# Reading the interface of a minibinder against a DUF86 protein

The surface covered by this binder consisted of helices and a connecting loop on a DUF86 domain-containing protein from unclassified Theionarchaea. It offered hydrophobic side chains, charged groups and exposed backbone to a 73-residue helical minibinder. All structures and effects on binding were computed rather than measured.

Target sequence: MDIKTIREKIDELESYLNELETLLPEREDDYVNLKTKRACEKTFELACETLIDVCNIIISKKGYGKPTDNRDSVNKLAENSIISEDLGDRLKDMIGFRNLLVHRYLKVEDHLAFEQLTHEKQDFFEFIEVIDKFIEEE

Starting binder: GFEELVRDYDLADDFEAGFRAVQRAAEEDGETVAEILRRQLRVNREIDAEGPDDASEVRRKMIRVIEEYLAQQ

The predicted pose of the binder on its target:
Amino acid sequence: MDIKTIREKIDELESYLNELETLLPEREDDYVNLKTKRACEKTFELACETLIDVCNIIISKKGYGKPTDNRDSVNKLAENSIISEDLGDRLKDMIGFRNLLVHRYLKVEDHLAFEQLTHEKQDFFEFIEVIDKFIEEE
Amino acid sequence: GFEELVRDYDLADDFEAGFRAVQRAAEEDGETVAEILRRQLRVNREIDAEGPDDASEVRRKMIRVIEEYLAQQ
């Protein structure tokens, strides 16, 4: 297994999360500026893509089979006990929310977007912690 | 519930994740699910009133889903 590649992706994910924390205002009232919203949305999108990349690297190296979509990438890690079922469910929901946020079919109301973006960092950090332990035990 | 309405209107599973985000926000903020959904509805009705676009079909389905859900409460 290419531990170095997975480590590099985890470092990249941490960098996006630090960027998101910097970009996200402390108060929702300040989450009305279009530049801020676009920056937060893009950074969140990149963090999700990086998390999925980590999933896909592990899937490939373990031979878990080609995932059918991004949610299935997360599901394969949960099915094979790399992450818990509970974390897997929360990450699949996060990917679903990311899809709503980047598609312009529906406007996600600002309060909902701010609350979800503020909340999601815990799920990312839990993923990082689990993968760090997984790599260490390889 | 909301998940059944999403399926009945042939909307993507992403909208179920959206509803769970609404539930979480309500829990964190002390607002009701209905209050958040009414704001979501207002924003999208305003966009819909500006005229049709590529997203009109999906947006109108979502408006209907929210309306039906709220009517059941």

The binder's second helix lay along the target's helices, with binder D14 and R20 forming salt bridges to target R71 and D93, respectively. Its third and fourth helices met the target loop from Y105 to E109. Each design was made from the best design so far.

## Design 1: A25V

Binder A25, in the second helix, only grazed target L112 and E115. The predicted affinity conferred by A25V exceeded that of the starting design. Valine rested against both residues, probably filling space that alanine's methyl group left open. The substitution was carried forward.

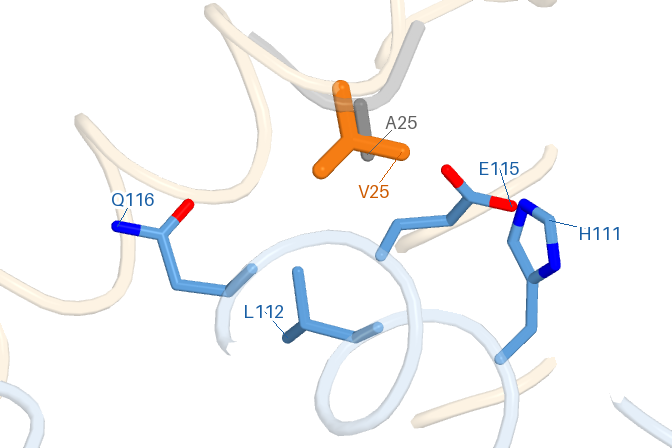
A25V near target H111, L112, E115 and Q116, with the old side chain gray, the new one orange and target residues blue. In every panel, a dashed line is a polar contact in that particular model; a bond that most other predictions lack is treated as absent in the text.

## Design 2: V25L

That valine, seated against target L112 and E115, became leucine. As I read the prediction, V25L was a non-event for binding. Leucine also reached target H111, and binder R24 gained hydrogen bonds to target Q116 and H119, while binder E28 lost its packing against H119. Valine apparently filled the useful space already, and it stayed.

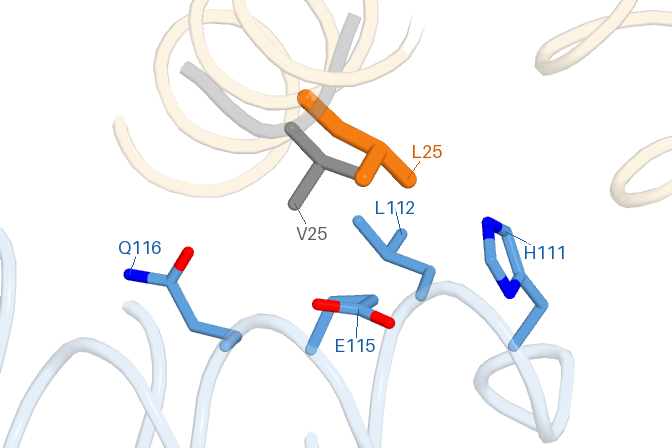
V25L beside target H111, L112, E115 and Q116.

## Design 3: E28D

Binder E28 lay against target H119 and hydrogen-bonded to it. With E28D on the binder, computed affinity roughly matched the best design so far. The shorter aspartate scarcely reached the histidine, suggesting that this contact contributed little. E28 was retained.

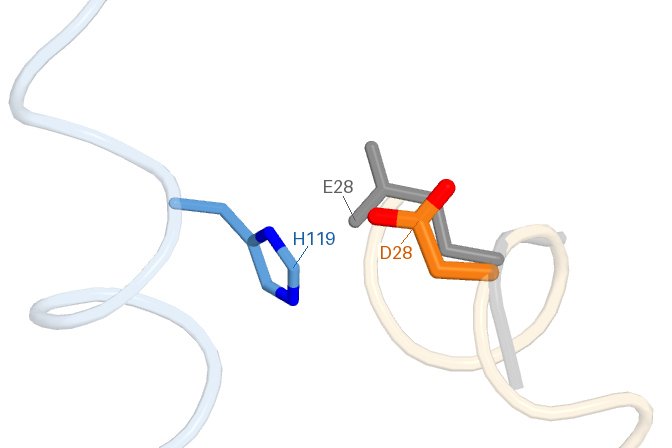
E28D beside target H119.

## Design 4: F15L/R39K

Binder F15 nestled against target L100, Y105 and L106, while binder R39 touched target H111 and formed a salt bridge with E109. Checked in silico, F15L/R39K looked like a wash. Leucine only brushed L100 and L106, and lysine touched E109 without the bridge. New hydrogen bonds from binder R24 to target Q116 and H119 may have compensated. Neither substitution was kept.

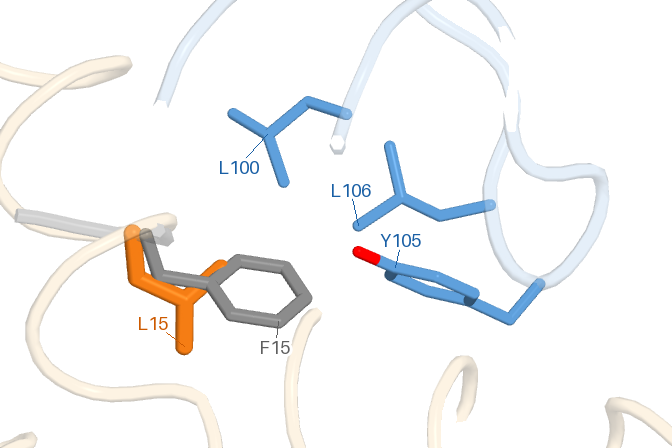
F15L among target L100, Y105 and L106.

## Design 5: D13S

Binder D13, early in the second helix, made marginal contact with target R71. The modelled affinity conferred by D13S about equalled that of the best design so far. Serine hydrogen-bonded to R71, perhaps replacing a loose charge attraction with something of similar worth. D13 remained.

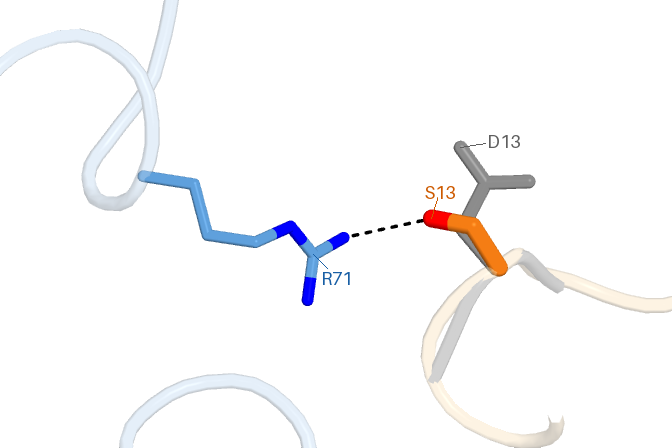
D13S beside target R71.

## Design 6: V22A/M62A

Binder V22 leaned on target L112, and binder M62, in the fourth helix, on target L106. The way I saw it, V22A/M62A was a predicted gain for binding. Both alanines made only faint contact, but binder L11 now met target Y105, and binder R24 hydrogen-bonded to target Q116 and H119. Smaller side chains may have let the helices settle differently. The R24 bonds had also appeared in designs that brought no gain, so they were an incomplete explanation. Both substitutions were carried forward, their separate effects unknown.

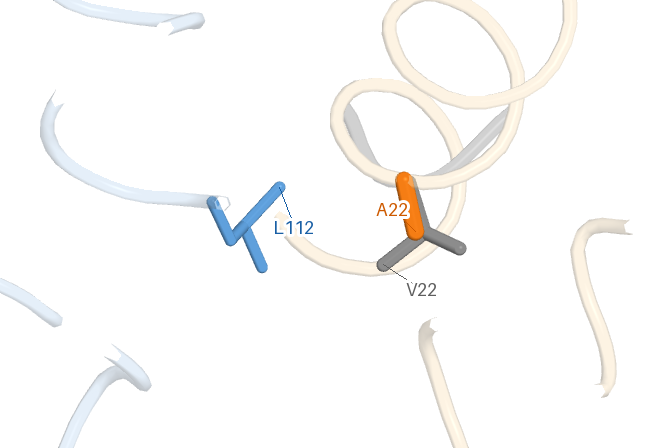
V22A beside target L112.

## Design 7: E28K/R39A/Q40M

Binder E28 sat near the like charge of target E115, binder R39 paired with target E109, and binder Q40 hydrogen-bonded to the target backbone at K107 and E109. With E28K/R39A/Q40M, predicted affinity fell far below the best design so far. Lysine gained a salt bridge to E115, but alanine lost the one to E109. Methionine lay against target L106, V108 and E109 without glutamine's hydrogen bonds. Since the E109 bridge had been lost without evident cost in design 4, I suspected the unsatisfied backbone, though nothing isolated it. The set was dropped.

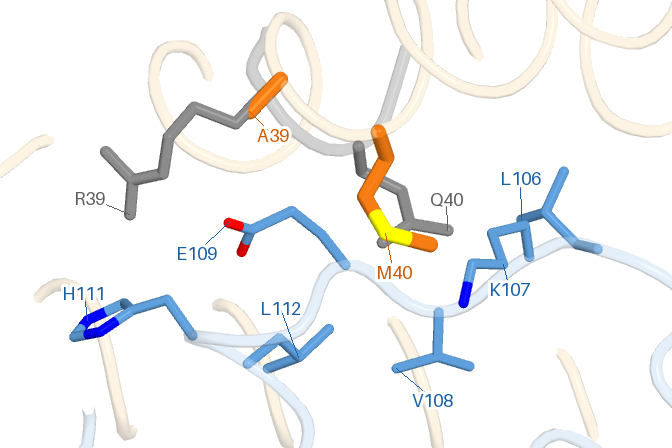
Q40M and R39A along target L106, K107, V108 and E109.

## Design 8: E31T/E35D/I36V

Binder E31, in a loop, skimmed target H111, while E35 and I36 in the binder's third helix had no stable target contact. Checked in silico, E31T/E35D/I36V looked like an upgrade. T31 and D35 made no lasting contact, V36 lightly touched target L112, and binder D29 settled against H111. These small shifts did not clearly explain the gain. All three substitutions were carried forward.

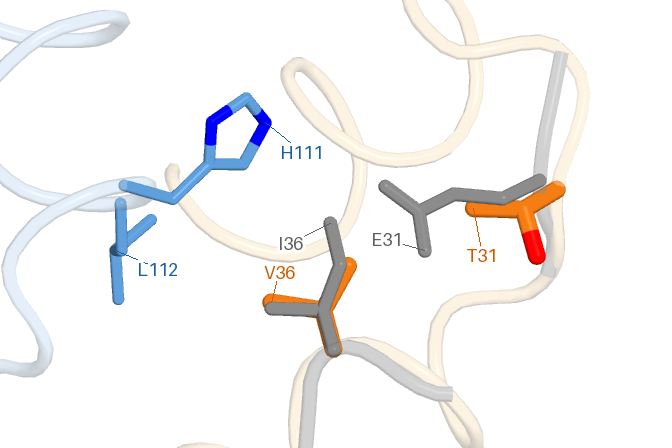
E31T and I36V near target H111 and L112.

## Design 9: L11M/R20E

Binder L11, in a loop, now had no steady partner, whereas binder R20 formed its salt bridge with target D93. The predicted affinity conferred by L11M/R20E trailed the best design so far by a wide margin. The binder could not be placed reliably, and the pair was discarded. Glutamate facing D93 would turn attraction into repulsion, a plausible cause, although L11M could have contributed.

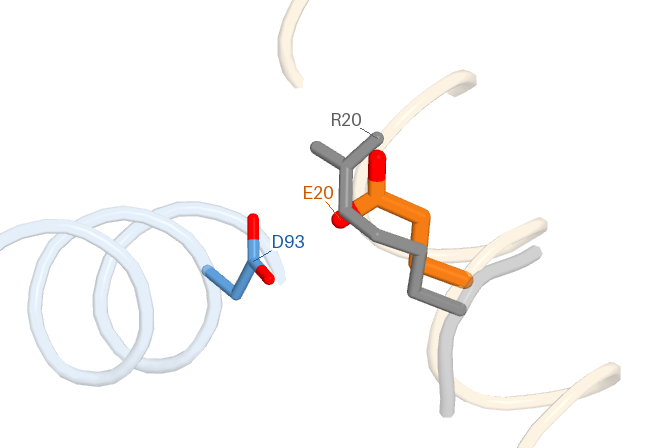
R20E beside target D93.

## Design 10: A17S/R24D/Q40S

Binder A17 sat against target D93 and G96. Binder R24 hydrogen-bonded to target Q116, H119 and the E115 backbone, and binder Q40 held the target loop's backbone. To my eye, A17S/R24D/Q40S was a large predicted loss for binding. No trustworthy bound arrangement emerged. A hydroxyl in a tight spot, an acid near E115 or a serine too short to reach the loop could each have been responsible. None was kept.

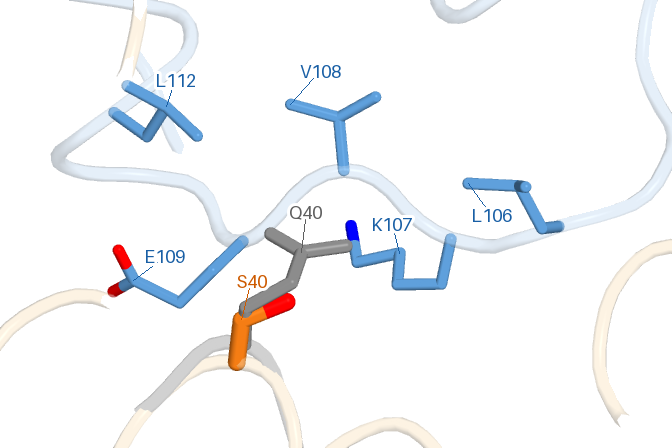
Q40S laid onto the earlier design's pose, near target L106, K107, V108 and E109.

## Design 11: A17K/R20Y

Binder A17 and R20, a helical turn apart, both touched target D93, with A17 also against G96. With A17K/R20Y on the binder, expected affinity dropped sharply relative to the best design so far. The binding geometry was uncertain, but lysine may have crowded the target helix while tyrosine removed the charge at position 20. The pair was set aside.

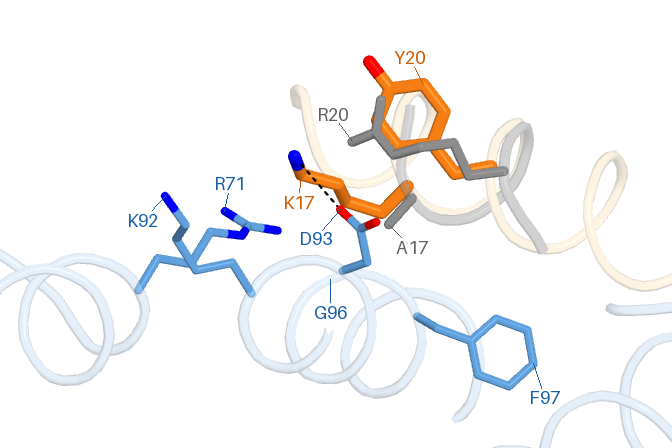
A17K and R20Y near target R71, K92, D93, G96 and F97.

## Design 12: L11R/A17V/N44A

Binder L11 lacked a stable contact, A17 faced target D93 and G96, and binder N44 hydrogen-bonded to the backbone of target K107. Checked in silico, L11R/A17V/N44A looked like a major downgrade. Neither R11 nor A44 engaged the target. Valine met target G96, F97 and L100, while binder D14 lost its hydrogen bond to target N99. Extra bulk may have displaced the second helix just as N44A released the loop. These substitutions were dropped.

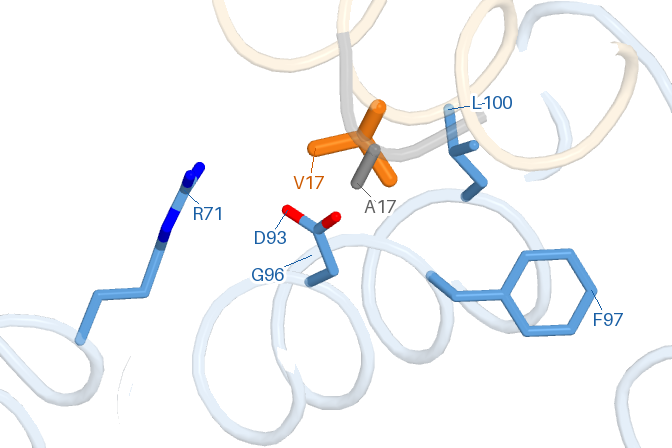
A17V among target R71, D93, G96, F97 and L100.

## Design 13: R20Y

Binder R20, the salt-bridge partner of target D93, was now changed alone. The computed affinity conferred by R20Y trailed that of the best design so far. Tyrosine still lay against D93 but could not pair with its charge, suggesting that contact alone was insufficient. The larger loss in design 11 therefore pointed to an added cost from A17K. R20 stayed.

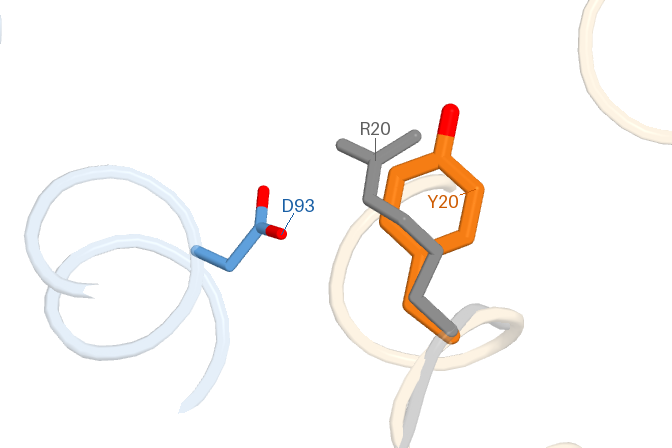
R20Y beside target D93.

## Design 14: L11N/D13P/A55T

Binder L11 had no settled contact, D13 rested on target R71, and binder A55 on target Y105. As I saw it, L11N/D13P/A55T was a predicted loss for binding. Asparagine brushed Y105, proline still met R71, and threonine reached target R104 as well as Y105. However, binder N44 lost its hold on target K107, including the backbone hydrogen bond. That loss, or proline's constraint on the helix, may have outweighed the added contacts. The set was not kept.

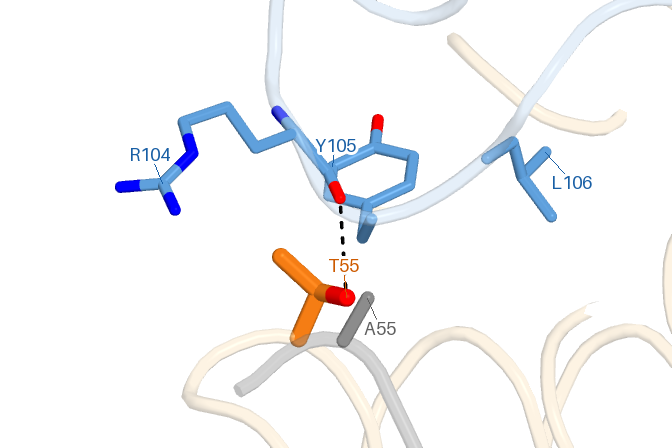
A55T near target R104, Y105 and L106.

## Design 15: D14N/Q40E/R59K

Binder D14 paired with target R71 and hydrogen-bonded to N99. Binder Q40 bonded to the target loop's backbone, and binder R59 grazed target Y105 and L106. With D14N/Q40E/R59K, modelled affinity decreased greatly relative to the best design so far, and no dependable pose was found. Asparagine lacks the charge to pair with R71, and charged glutamate cannot donate hydrogen bonds to backbone carbonyls, so either could have mattered. All three were discarded.

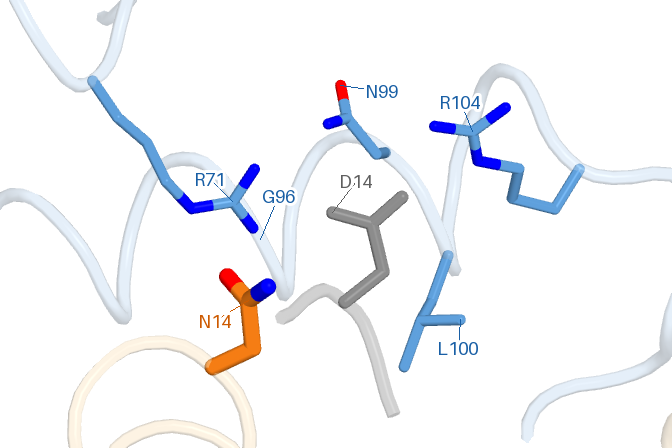
D14N laid onto the earlier design's pose, near target R71, G96, N99, L100 and R104.

## Design 16: A17L/D29L/A55S

Binder A17 touched target D93 and G96, binder D29 hydrogen-bonded to target H111, and binder A55 met target Y105. Checked in silico, A17L/D29L/A55S looked like a severe downgrade. The complex was too uncertain for new contacts to be read. Crowding at position 17 was plausible, as was the loss of D29's hydrogen bond. The set was dropped.

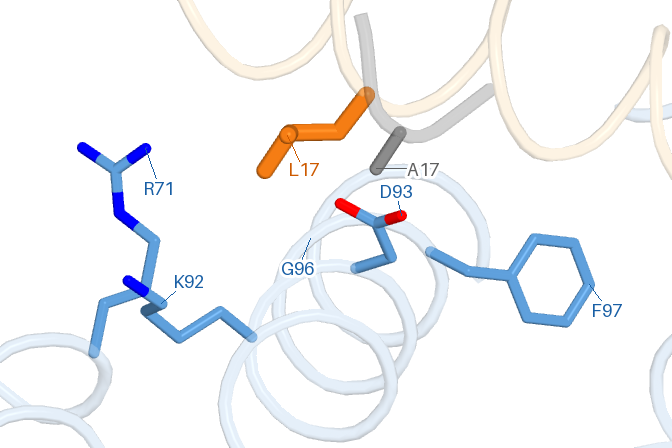
A17L near target R71, K92, D93, G96 and F97.

## The final design: V22A/A25V/E31T/E35D/I36V/M62A

Design 8 was the best overall, with a confidently modelled interface and predicted binding far better than at the start.

Final binder: GFEELVRDYDLADDFEAGFRAAQRVAEEDGTTVADVLRRQLRVNREIDAEGPDDASEVRRKAIRVIEEYLAQQ

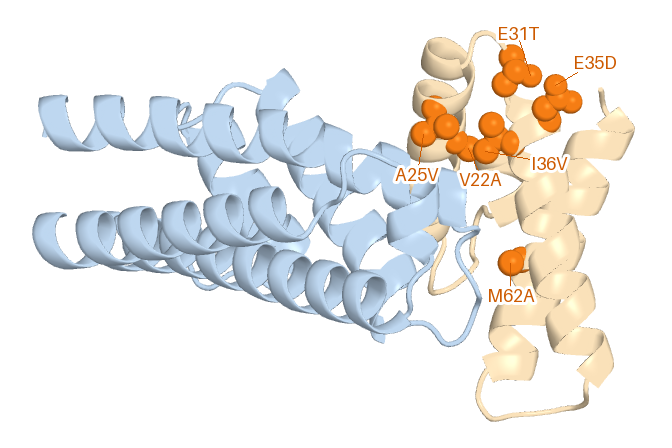
The whole final complex, with the target pale blue, the binder pale orange and side chains that differ from the start as orange spheres.

## What this target wants from a binder

Along the binder's second helix, the predictions favored a medium-sized hydrophobic residue at position 25, valine or leucine, against target L112, and arginine at position 20 opposite target D93. Single substitutions supported both preferences.

Combined substitutions gave less direct support for alanine at binder position 17 against target G96, aspartate at 14 facing target R71 and N99, and hydrogen-bonding side chains at binder positions 24 and 29. Along the target loop, the predictions favored the amides of binder Q40 and N44, which bonded to exposed backbone. Alanines at binder positions 22 and 62 were favored as a pair, and T31, D35 and V36 as a group, while D13S, E28D and F15L/R39K were tolerated.

The changes to avoid, on these predictions, were enlarging binder A17, removing the charges that face target R71 and D93, and trading hydrogen bonds to the loop's backbone for extra packing.